Reshaping an antibody's interface with an ATP-cone domain

The starting design was an antibody Fv set against the helices and C-terminal tail of an ATP-cone domain from Caloramator.

Target sequence: MKVIKKDGRVEEFYKDKIITSIENASDDVKEPLTMSDVENVVREVEKNLLNLNKKEVTTHEIRQVIIEVLKNFGFNDVAEAYKNFI

Starting design: VH: EVQLVESGGGLVQPGRSLRLSCTTSGFTLSDYTMSWFRQAPGKGLEWVGFIKNKFKKYTAEYAAFVKGRFTISRDDSRSIAYLQMTSLKPEDTAVYYCSRLDNNLLAFEYWGQGTLVTVSS VL: DILMTQTPLSLSVTPGQPASISCKSSQSLENDMGATLVYWYLQKPGQSPQLLIYEVSNRASGVPERFSGSGSGTDFTLKIRRVEAEDVGVYYCMQLNEESVTFGQGTKVEIK

The predicted pose of the binder on its target:
């Protein structure tokens, strides 16, 4: 479990919040991700966050990694929903 | 380059209507949430409302003070967003700005120059 | 309704000295996506607002490193490490969520 810097302070890694955020974006599209898809995406997100070689990352950095992983897996509708959160 | 230009402001009498335009260029309008803000003379910034992008089905939200008097709409084919104001009151006197919500930053980075609306008898 | 309360409302600063502006929300601003959408804007005299800080602590493009944002929950701060003459104007904090946008009252920063 990686320590994630958030909003200018250190916070514990919150993998569950990442999962929830992806599921929320997935619920906004015509073909939502399966549970297996979400698990695979989250695994790759964690790998990419580790490859940044930082002990702390911002929520903005996490958001950008999630968007890129979703696109790389071909989940473009979910990536667009995640990108267009507001 | 992203550009936003507000127009349609002027002097109107209380109780009348006015439509403001936000003419945009340099981006595909349908991809973006568009917001209207205002600033009364000598006062702070105030949110009026926003109309969401195509991914959020163009739904709109408004500040409480609007109370159904204003409607935000968009014509994506012409790259224009609108603020239709009705039942205008003297307290609606302000410079009105439009801005685009950048969907990478999740921020209103680009603002127009503003258009002045004066509601006075 | 979310309220954003800025303090102080006015600040007179000697050039080269630090400045700090506080913004307090009426409720926690962390959303279901884990993001806190709090912003700082500068409106220089006669100009449209310009974005300084997005998502609490990220500097917008072209914003000098002397500006920094921080905070969490309900308490947020903009700091200017060494104020310069070009920093004069009114500073606003702002929150964004799916339903609303709320500005603080503004803090007028002047050089003395």
């Amino acid at each position: 479990m990686k320590v994630i810097k958030k909003d200018g302070r250190v916070e514990e890694f919150y993998k569950d919040k990442i999962i929830t955020s992806i599921e929320n974006a997935s619920d906004d599209v015509k073909e939502p991700l399966t549970m297996s898809d979400v698990e695979n995406v989250v695994r790759e997100v964690e790998k990419n966050l580790l490859n940044l070689n930082k002990k702390e990352v911002t929520t903005h950095e996490i958001r950008q990694v999630i968007i890129e992983v979703l696109k790389n897996f071909g989940f473009n509708d979910v990536a667009e929903a995640y990108k267009n959160f507001i | 380059e992203v550009q936003l230009v507000e127009s349609g402001g002027g002097l109107v009498q209380p109780g009348r209507s006015l439509r403001l335009s936000c003419t945009t260029s340099g981006f595909t309008l349908s991809d973006y949430t568009m917001s209207w803000f205002r600033q009364a003379p000598g006062k702070g910034l105030e949110w009026v409302g926003f109309i969401k992008n195509k991914f959020k089905k163009y739904t709109a939200e408004y500040a409480a003070f609007v109370k159904g008097r204003f409607t935000i709409s968009r014509d994506d084919s012409r790259s224009i967003a609108y603020l239709q104001m009705t039942s205008l009151k003297p307290e609606d006197t302000a410079v009105y700005y439009c801005s685009r919500l950048d969907n990478n930053l999740l921020a209103f980075e680009y603002w127009g120059q503003g258009t002045l609306v004066t509601v006075s008898s | 309704d979310i309220l954003m309360t800025q303090t102080p409302l006015s600040l007179s600063v000697t050039p080269g000295q630090p400045a700090s502006i506080s913004c307090k929300s009426s409720q926690s601003l962390e959303n279901d996506m884990g993001a806190t959408l709090v912003y700082w804007y500068l409106q220089k005299p006669g100009q449209s607002p310009q974005l300084l800080i997005y998502e609490v602590s990220n500097r917008a493009s072209g914003v000098p490193e002397r500006f920094s944002g921080s905070g969490s929950g309900t308490d947020f701060t903009l700091k200017i490490r060494r104020v310069e003459a070009e920093d004069v104007g009114v500073y606003y904090c702002m929150q964004l969520n799916e339903e609303s946008v709320t500005f603080g009252q503004g803090t007028k920063v002047e050089i003395k």

Binder residues carry HC (heavy chain) or LC (light chain), while unprefixed residues are the target's; numbering runs sequentially along each chain. The structures and outcomes here are all predictions, with no laboratory measurement behind them.

Both chains gathered around the target's terminal I86, which met HC K52, HC K56, HC L101, LC L37, LC L96 and LC E98. HC K56 also formed a salt bridge with D28, and HC CDR3 reached R63.

The first trial, HC F55M, changed a CDR2 ring that rested against E80 and N84. It underperformed in silico. The complex could not be modelled reliably, so the contacts offered no explanation.

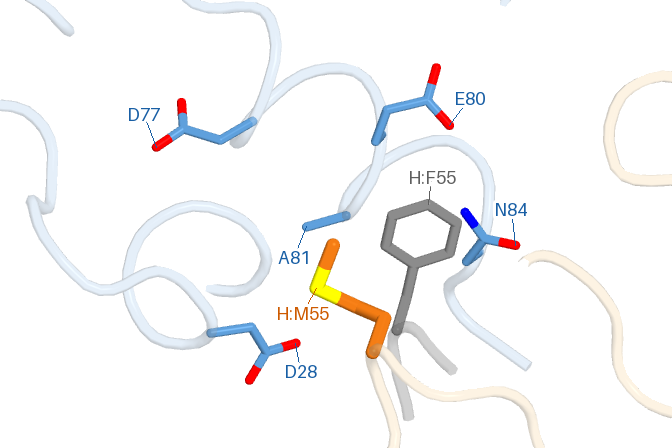
HC F55M near target E80, A81 and N84, with the old side chain gray, the new one orange and target residues blue. Throughout, dashed lines are the polar contacts of just the one model drawn; the text goes by what most predictions agree on, which may be fewer bonds.

Next came LC G34F + E98S. The CDR1 glycine had only grazed Y14 and T59, and the CDR3 glutamate lay against I86. The pair was predicted to improve binding and entered the working design. LC F34 settled among Y14, K17, I18, S21, T59, I62, R63 and I66, with a backbone hydrogen bond to R63, while HC CDR3 let go of R63. LC S98 still touched I86. Burying a ring in that largely hydrophobic pocket probably helped, though this trial could not separate the replacements.

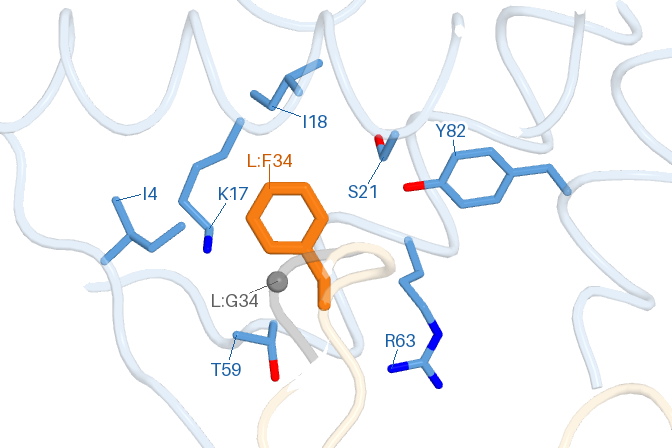
LC G34F with target K17, I18, S21, T59 and R63.

LC A35G + V56T altered an alanine touching R63 and F85 and a CDR2 valine touching M1. Predicted binding was sharply reduced. No dependable structure emerged, although both replacements removed nonpolar surface, and glycine may have loosened the loop.

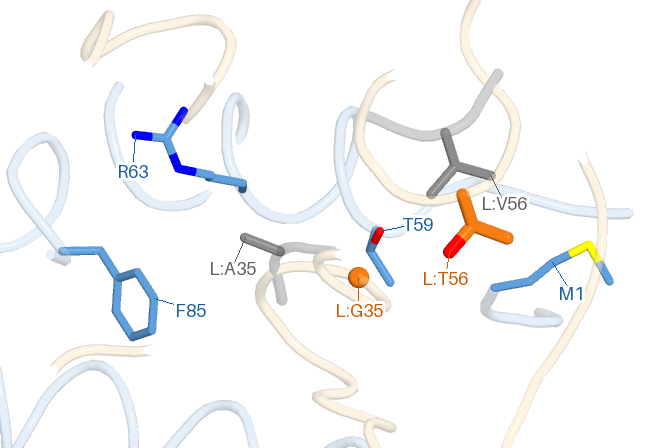
LC A35G + V56T with target M1, T59, R63 and F85.

LC M33R replaced a methionine nestled against S21, Y82 and F85. It outperformed the working design in silico and was kept. Arginine lay along A25, Y82 and F85 and hydrogen-bonded to the Y82 backbone, while LC D32 gained a hydrogen bond to N24. The site seemed to suit a long, greasy stem with a polar tip.

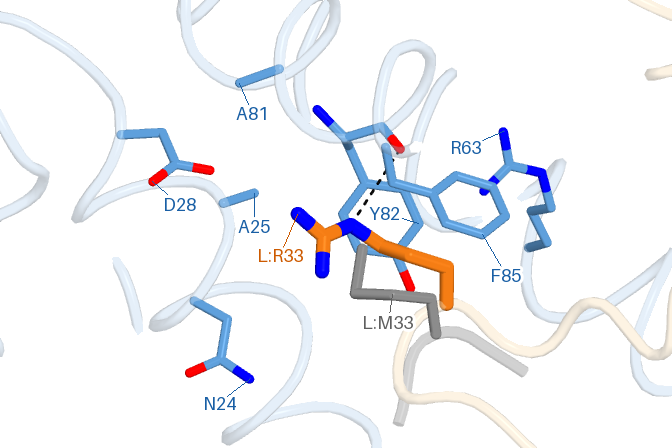
LC M33R with target N24, A25, Y82 and F85.

LC E30R + D32G removed two acids, which had made a salt bridge with K17 and the hydrogen bond to N24, respectively. By the model, this variant was far less likely to bind. LC R30 sat near the positive K5, and LC G32 merely brushed S21. Charge repulsion, lost polar contacts or both could have been responsible.

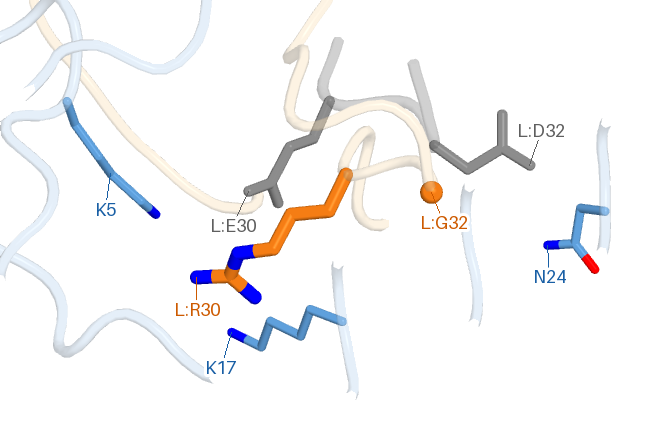
LC E30R + D32G with target K5, K17 and N24.

LC R33M + F34G restored the original residues where arginine met A25, Y82 and F85 and phenylalanine filled the pocket by I18. It was predicted to weaken binding greatly. Methionine returned to S21, Y82 and F85, but glycine only skimmed Y14, and the LC D32 bond to N24 vanished. The vacated pocket and lost hydrogen bonds were the likely costs.

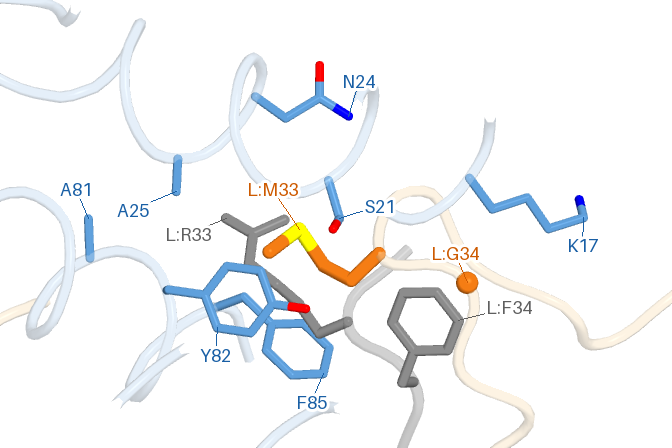
LC R33M + F34G with target K17, S21, A25, Y82 and F85.

HC F55Y added a hydroxyl to the ring, which now touched A81 and N84. Predicted binding was essentially unchanged, and the working design stayed as it was. Tyrosine made no lasting target contact, suggesting that a ring here contributed little.

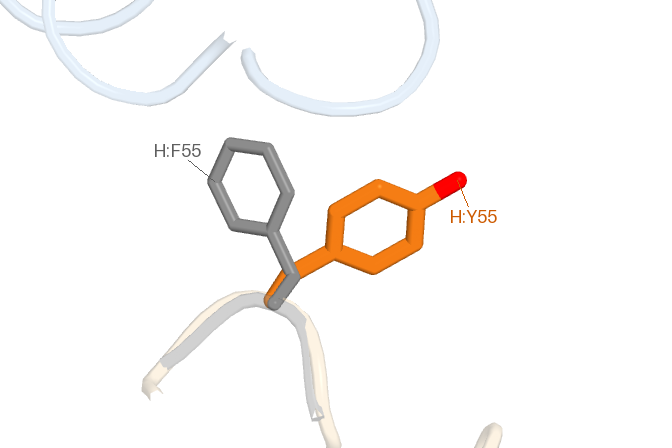
HC F55Y, with the old binder overlaid on the new pose and no target residue close enough to draw.

HC N53K replaced a CDR2 asparagine hydrogen-bonded to N84. The variant was about as likely to bind, by the model, and was not kept. Lysine preserved the bond, so either polar side chain apparently served, although HC K52 lost its hold on I86.

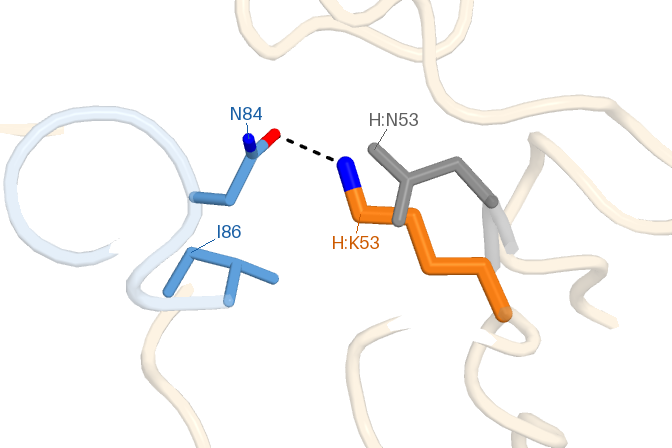
HC N53K with target N84 and I86.

HC F55M was then tried again, with the ring now against A81 and N84. This time it was predicted to strengthen binding and was carried forward. Methionine itself hardly met N84, but HC K56 regained its salt bridge with D28 and LC N31 reached F85, while HC K52 and HC N53 lost hydrogen bonds. Any benefit was probably indirect and, given the first trial, dependent on the remodelled light chain.

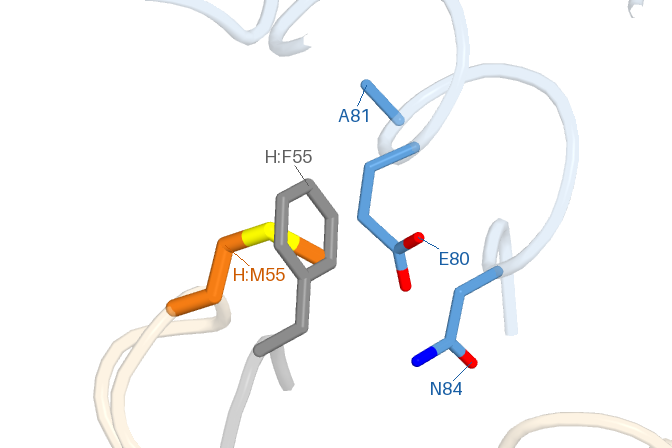
HC F55M with target E80, A81 and N84.

LC R33M + F34G was also repeated. Here arginine touched N24, A25, Y82 and F85, with a backbone hydrogen bond to R63, and phenylalanine still occupied its pocket. The reversion underperformed badly in silico. Methionine again met S21, Y82 and F85, while glycine made only glancing contacts. New heavy-chain contacts with R63, E80 and N84 apparently could not compensate.

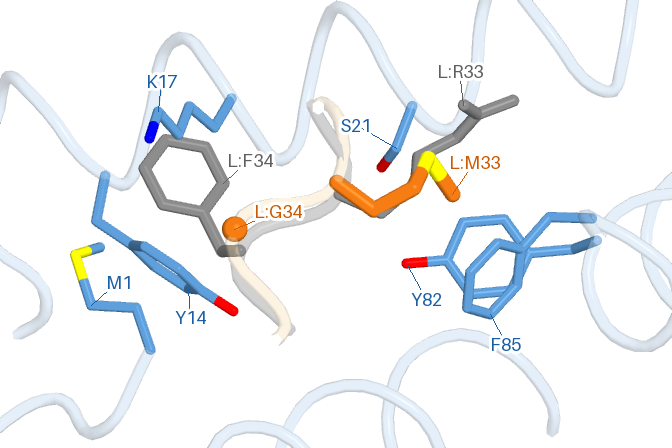
LC R33M + F34G with target Y14, K17, S21, Y82 and F85, the old binder overlaid on the new pose.

HC K56R + LC L96Y enlarged a lysine that paired with D28 and touched F85, and a CDR3 leucine beside I86. The combination was predicted to impair binding. Arginine kept the salt bridge and added hydrogen bonds to the A81 and N84 backbones, and tyrosine still met I86. These contacts did not explain the decline, though crowding around the tail was possible.

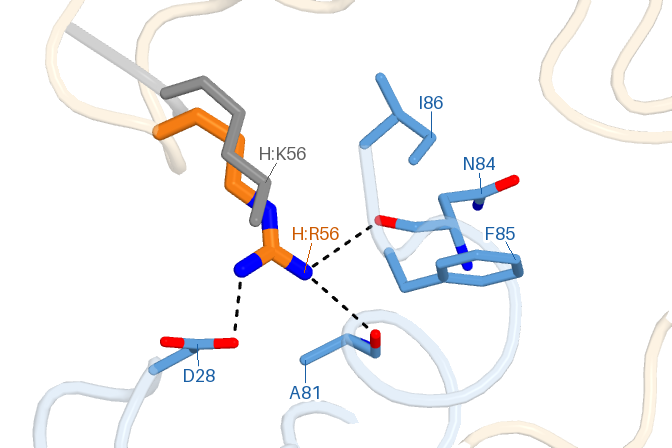
HC K56R with target D28, A81, N84, F85 and I86.

LC A35Y + E55N changed the alanine against R63 and F85 and a CDR2 glutamate at the fringe of H60 and R63. The result was less likely to bind, by the model. Tyrosine kept the alanine's partners, whereas asparagine found no consistent one. The ring may have been too bulky, or the negative charge near R63 may have mattered.

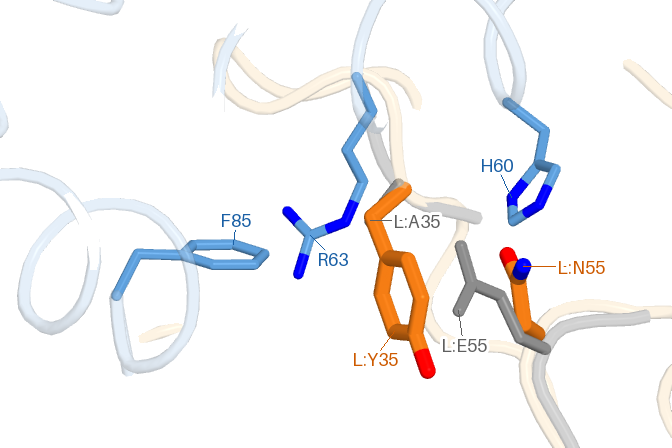
LC A35Y + E55N with target H60, R63 and F85.

LC R33I replaced only the arginine spanning N24, A25, Y82 and F85. Predicted binding fell steeply. Isoleucine scarcely reached S21, and both LC F34 and LC A35 lost contact with R63. A short, branched side chain seemingly could not reach the aromatic surface that methionine and arginine both covered.

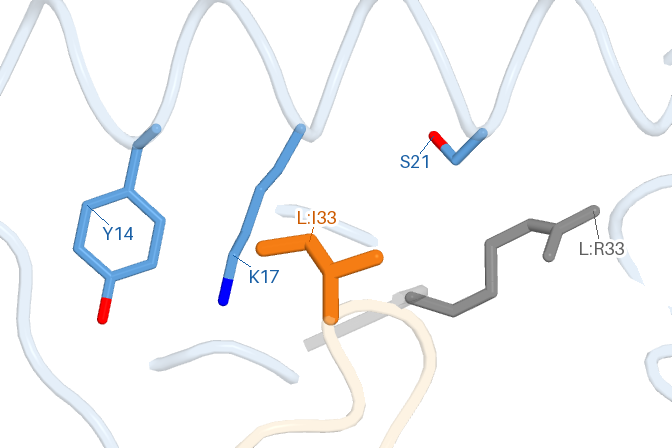
LC R33I with target Y14, K17 and S21, the old binder overlaid on the new pose.

HC N103T changed a CDR3 asparagine that touched and hydrogen-bonded to N84. It performed on a par with the working design in silico and was set aside. Threonine kept the contact without the bond, which therefore looked dispensable.

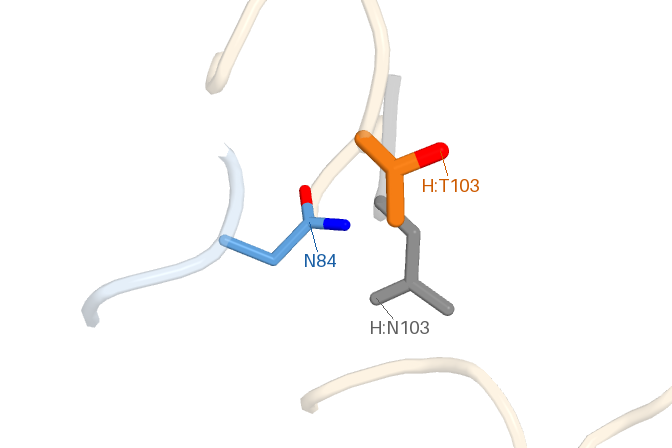
HC N103T with target N84.

LC E30D + A35I shortened a glutamate that by now only brushed M1 and enlarged the alanine against R63 and F85. Predicted binding was improved, and both replacements joined the working design. Aspartate had no persistent partner, isoleucine sat against R63 and F85, and LC F34 regained Y14. A snugger hydrophobic fit at LC 35 was plausible, but neither replacement was tested alone.

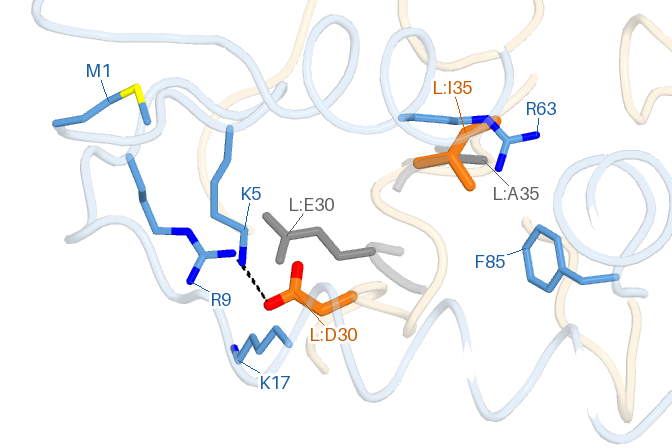
LC E30D + A35I with target K5, K17, R63 and F85.

HC N103G removed the side chain hydrogen-bonded to N84 altogether. Predicted binding held roughly steady, and asparagine was retained. Glycine only grazed K83 and N84, and HC L106 slipped off N84, again suggesting a tolerant edge of the interface.

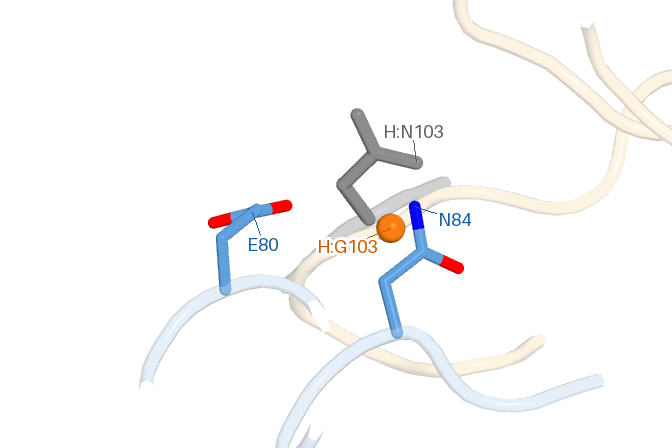
HC N103G with target E80 and N84.

LC F34N put a small amide in place of the ring surrounded by Y14, K17, I18, T59, I62, R63 and I66. It was predicted to impair binding severely. Asparagine made a hydrogen bond to the K17 backbone but gave up the pocket contacts, and LC R33 lost its backbone bond to R63. This single replacement was the clearest evidence that the pocket needed hydrophobic bulk.

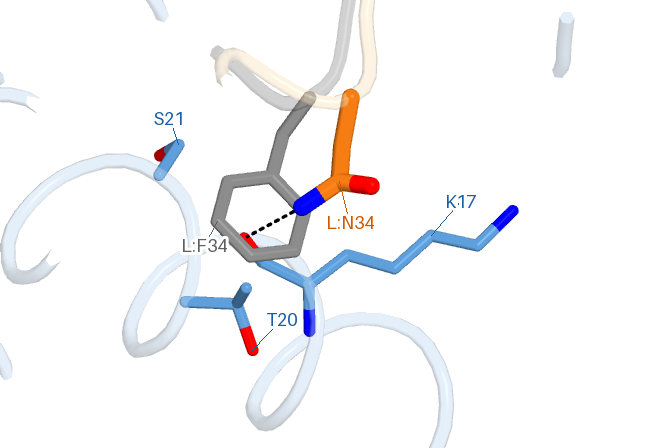
LC F34N with target K17, T20 and S21, the old binder overlaid on the new pose.

The best design overall carried HC F55M and LC E30D + M33R + G34F + A35I + E98S. It far outperformed the start in silico, and its interface was modelled with confidence.

Final design: VH: EVQLVESGGGLVQPGRSLRLSCTTSGFTLSDYTMSWFRQAPGKGLEWVGFIKNKMKKYTAEYAAFVKGRFTISRDDSRSIAYLQMTSLKPEDTAVYYCSRLDNNLLAFEYWGQGTLVTVSS VL: DILMTQTPLSLSVTPGQPASISCKSSQSLDNDRFITLVYWYLQKPGQSPQLLIYEVSNRASGVPERFSGSGSGTDFTLKIRRVEAEDVGVYYCMQLNSESVTFGQGTKVEIK

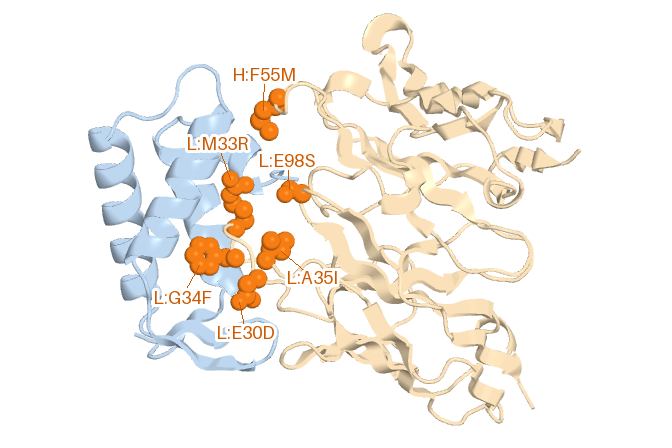
The final complex, with the target pale blue, the binder pale orange and side chains that differ from the start as orange spheres.

For this target, the predictions favor an interface anchored by LC CDR1. They call for a hydrophobic ring at LC 34, in the pocket lined by I18, I62 and I66, and a long side chain at LC 33, with arginine the best tried against A25, Y82 and F85. More tentatively, they favor isoleucine at LC 35 and acids at LC 30 and LC 32. The best model also kept leucines around I86 and paired HC K56 with D28. HC 53 and HC 103 tolerated the changes tried, and methionine at HC 55 helped only after the light chain had changed.

The main things to avoid are a small or polar residue at LC 34 and a short, branched one at LC 33. Positive charge at LC 30, glycine or tyrosine at LC 35, and extra bulk around I86 are also suspect, though each was tested only alongside another replacement.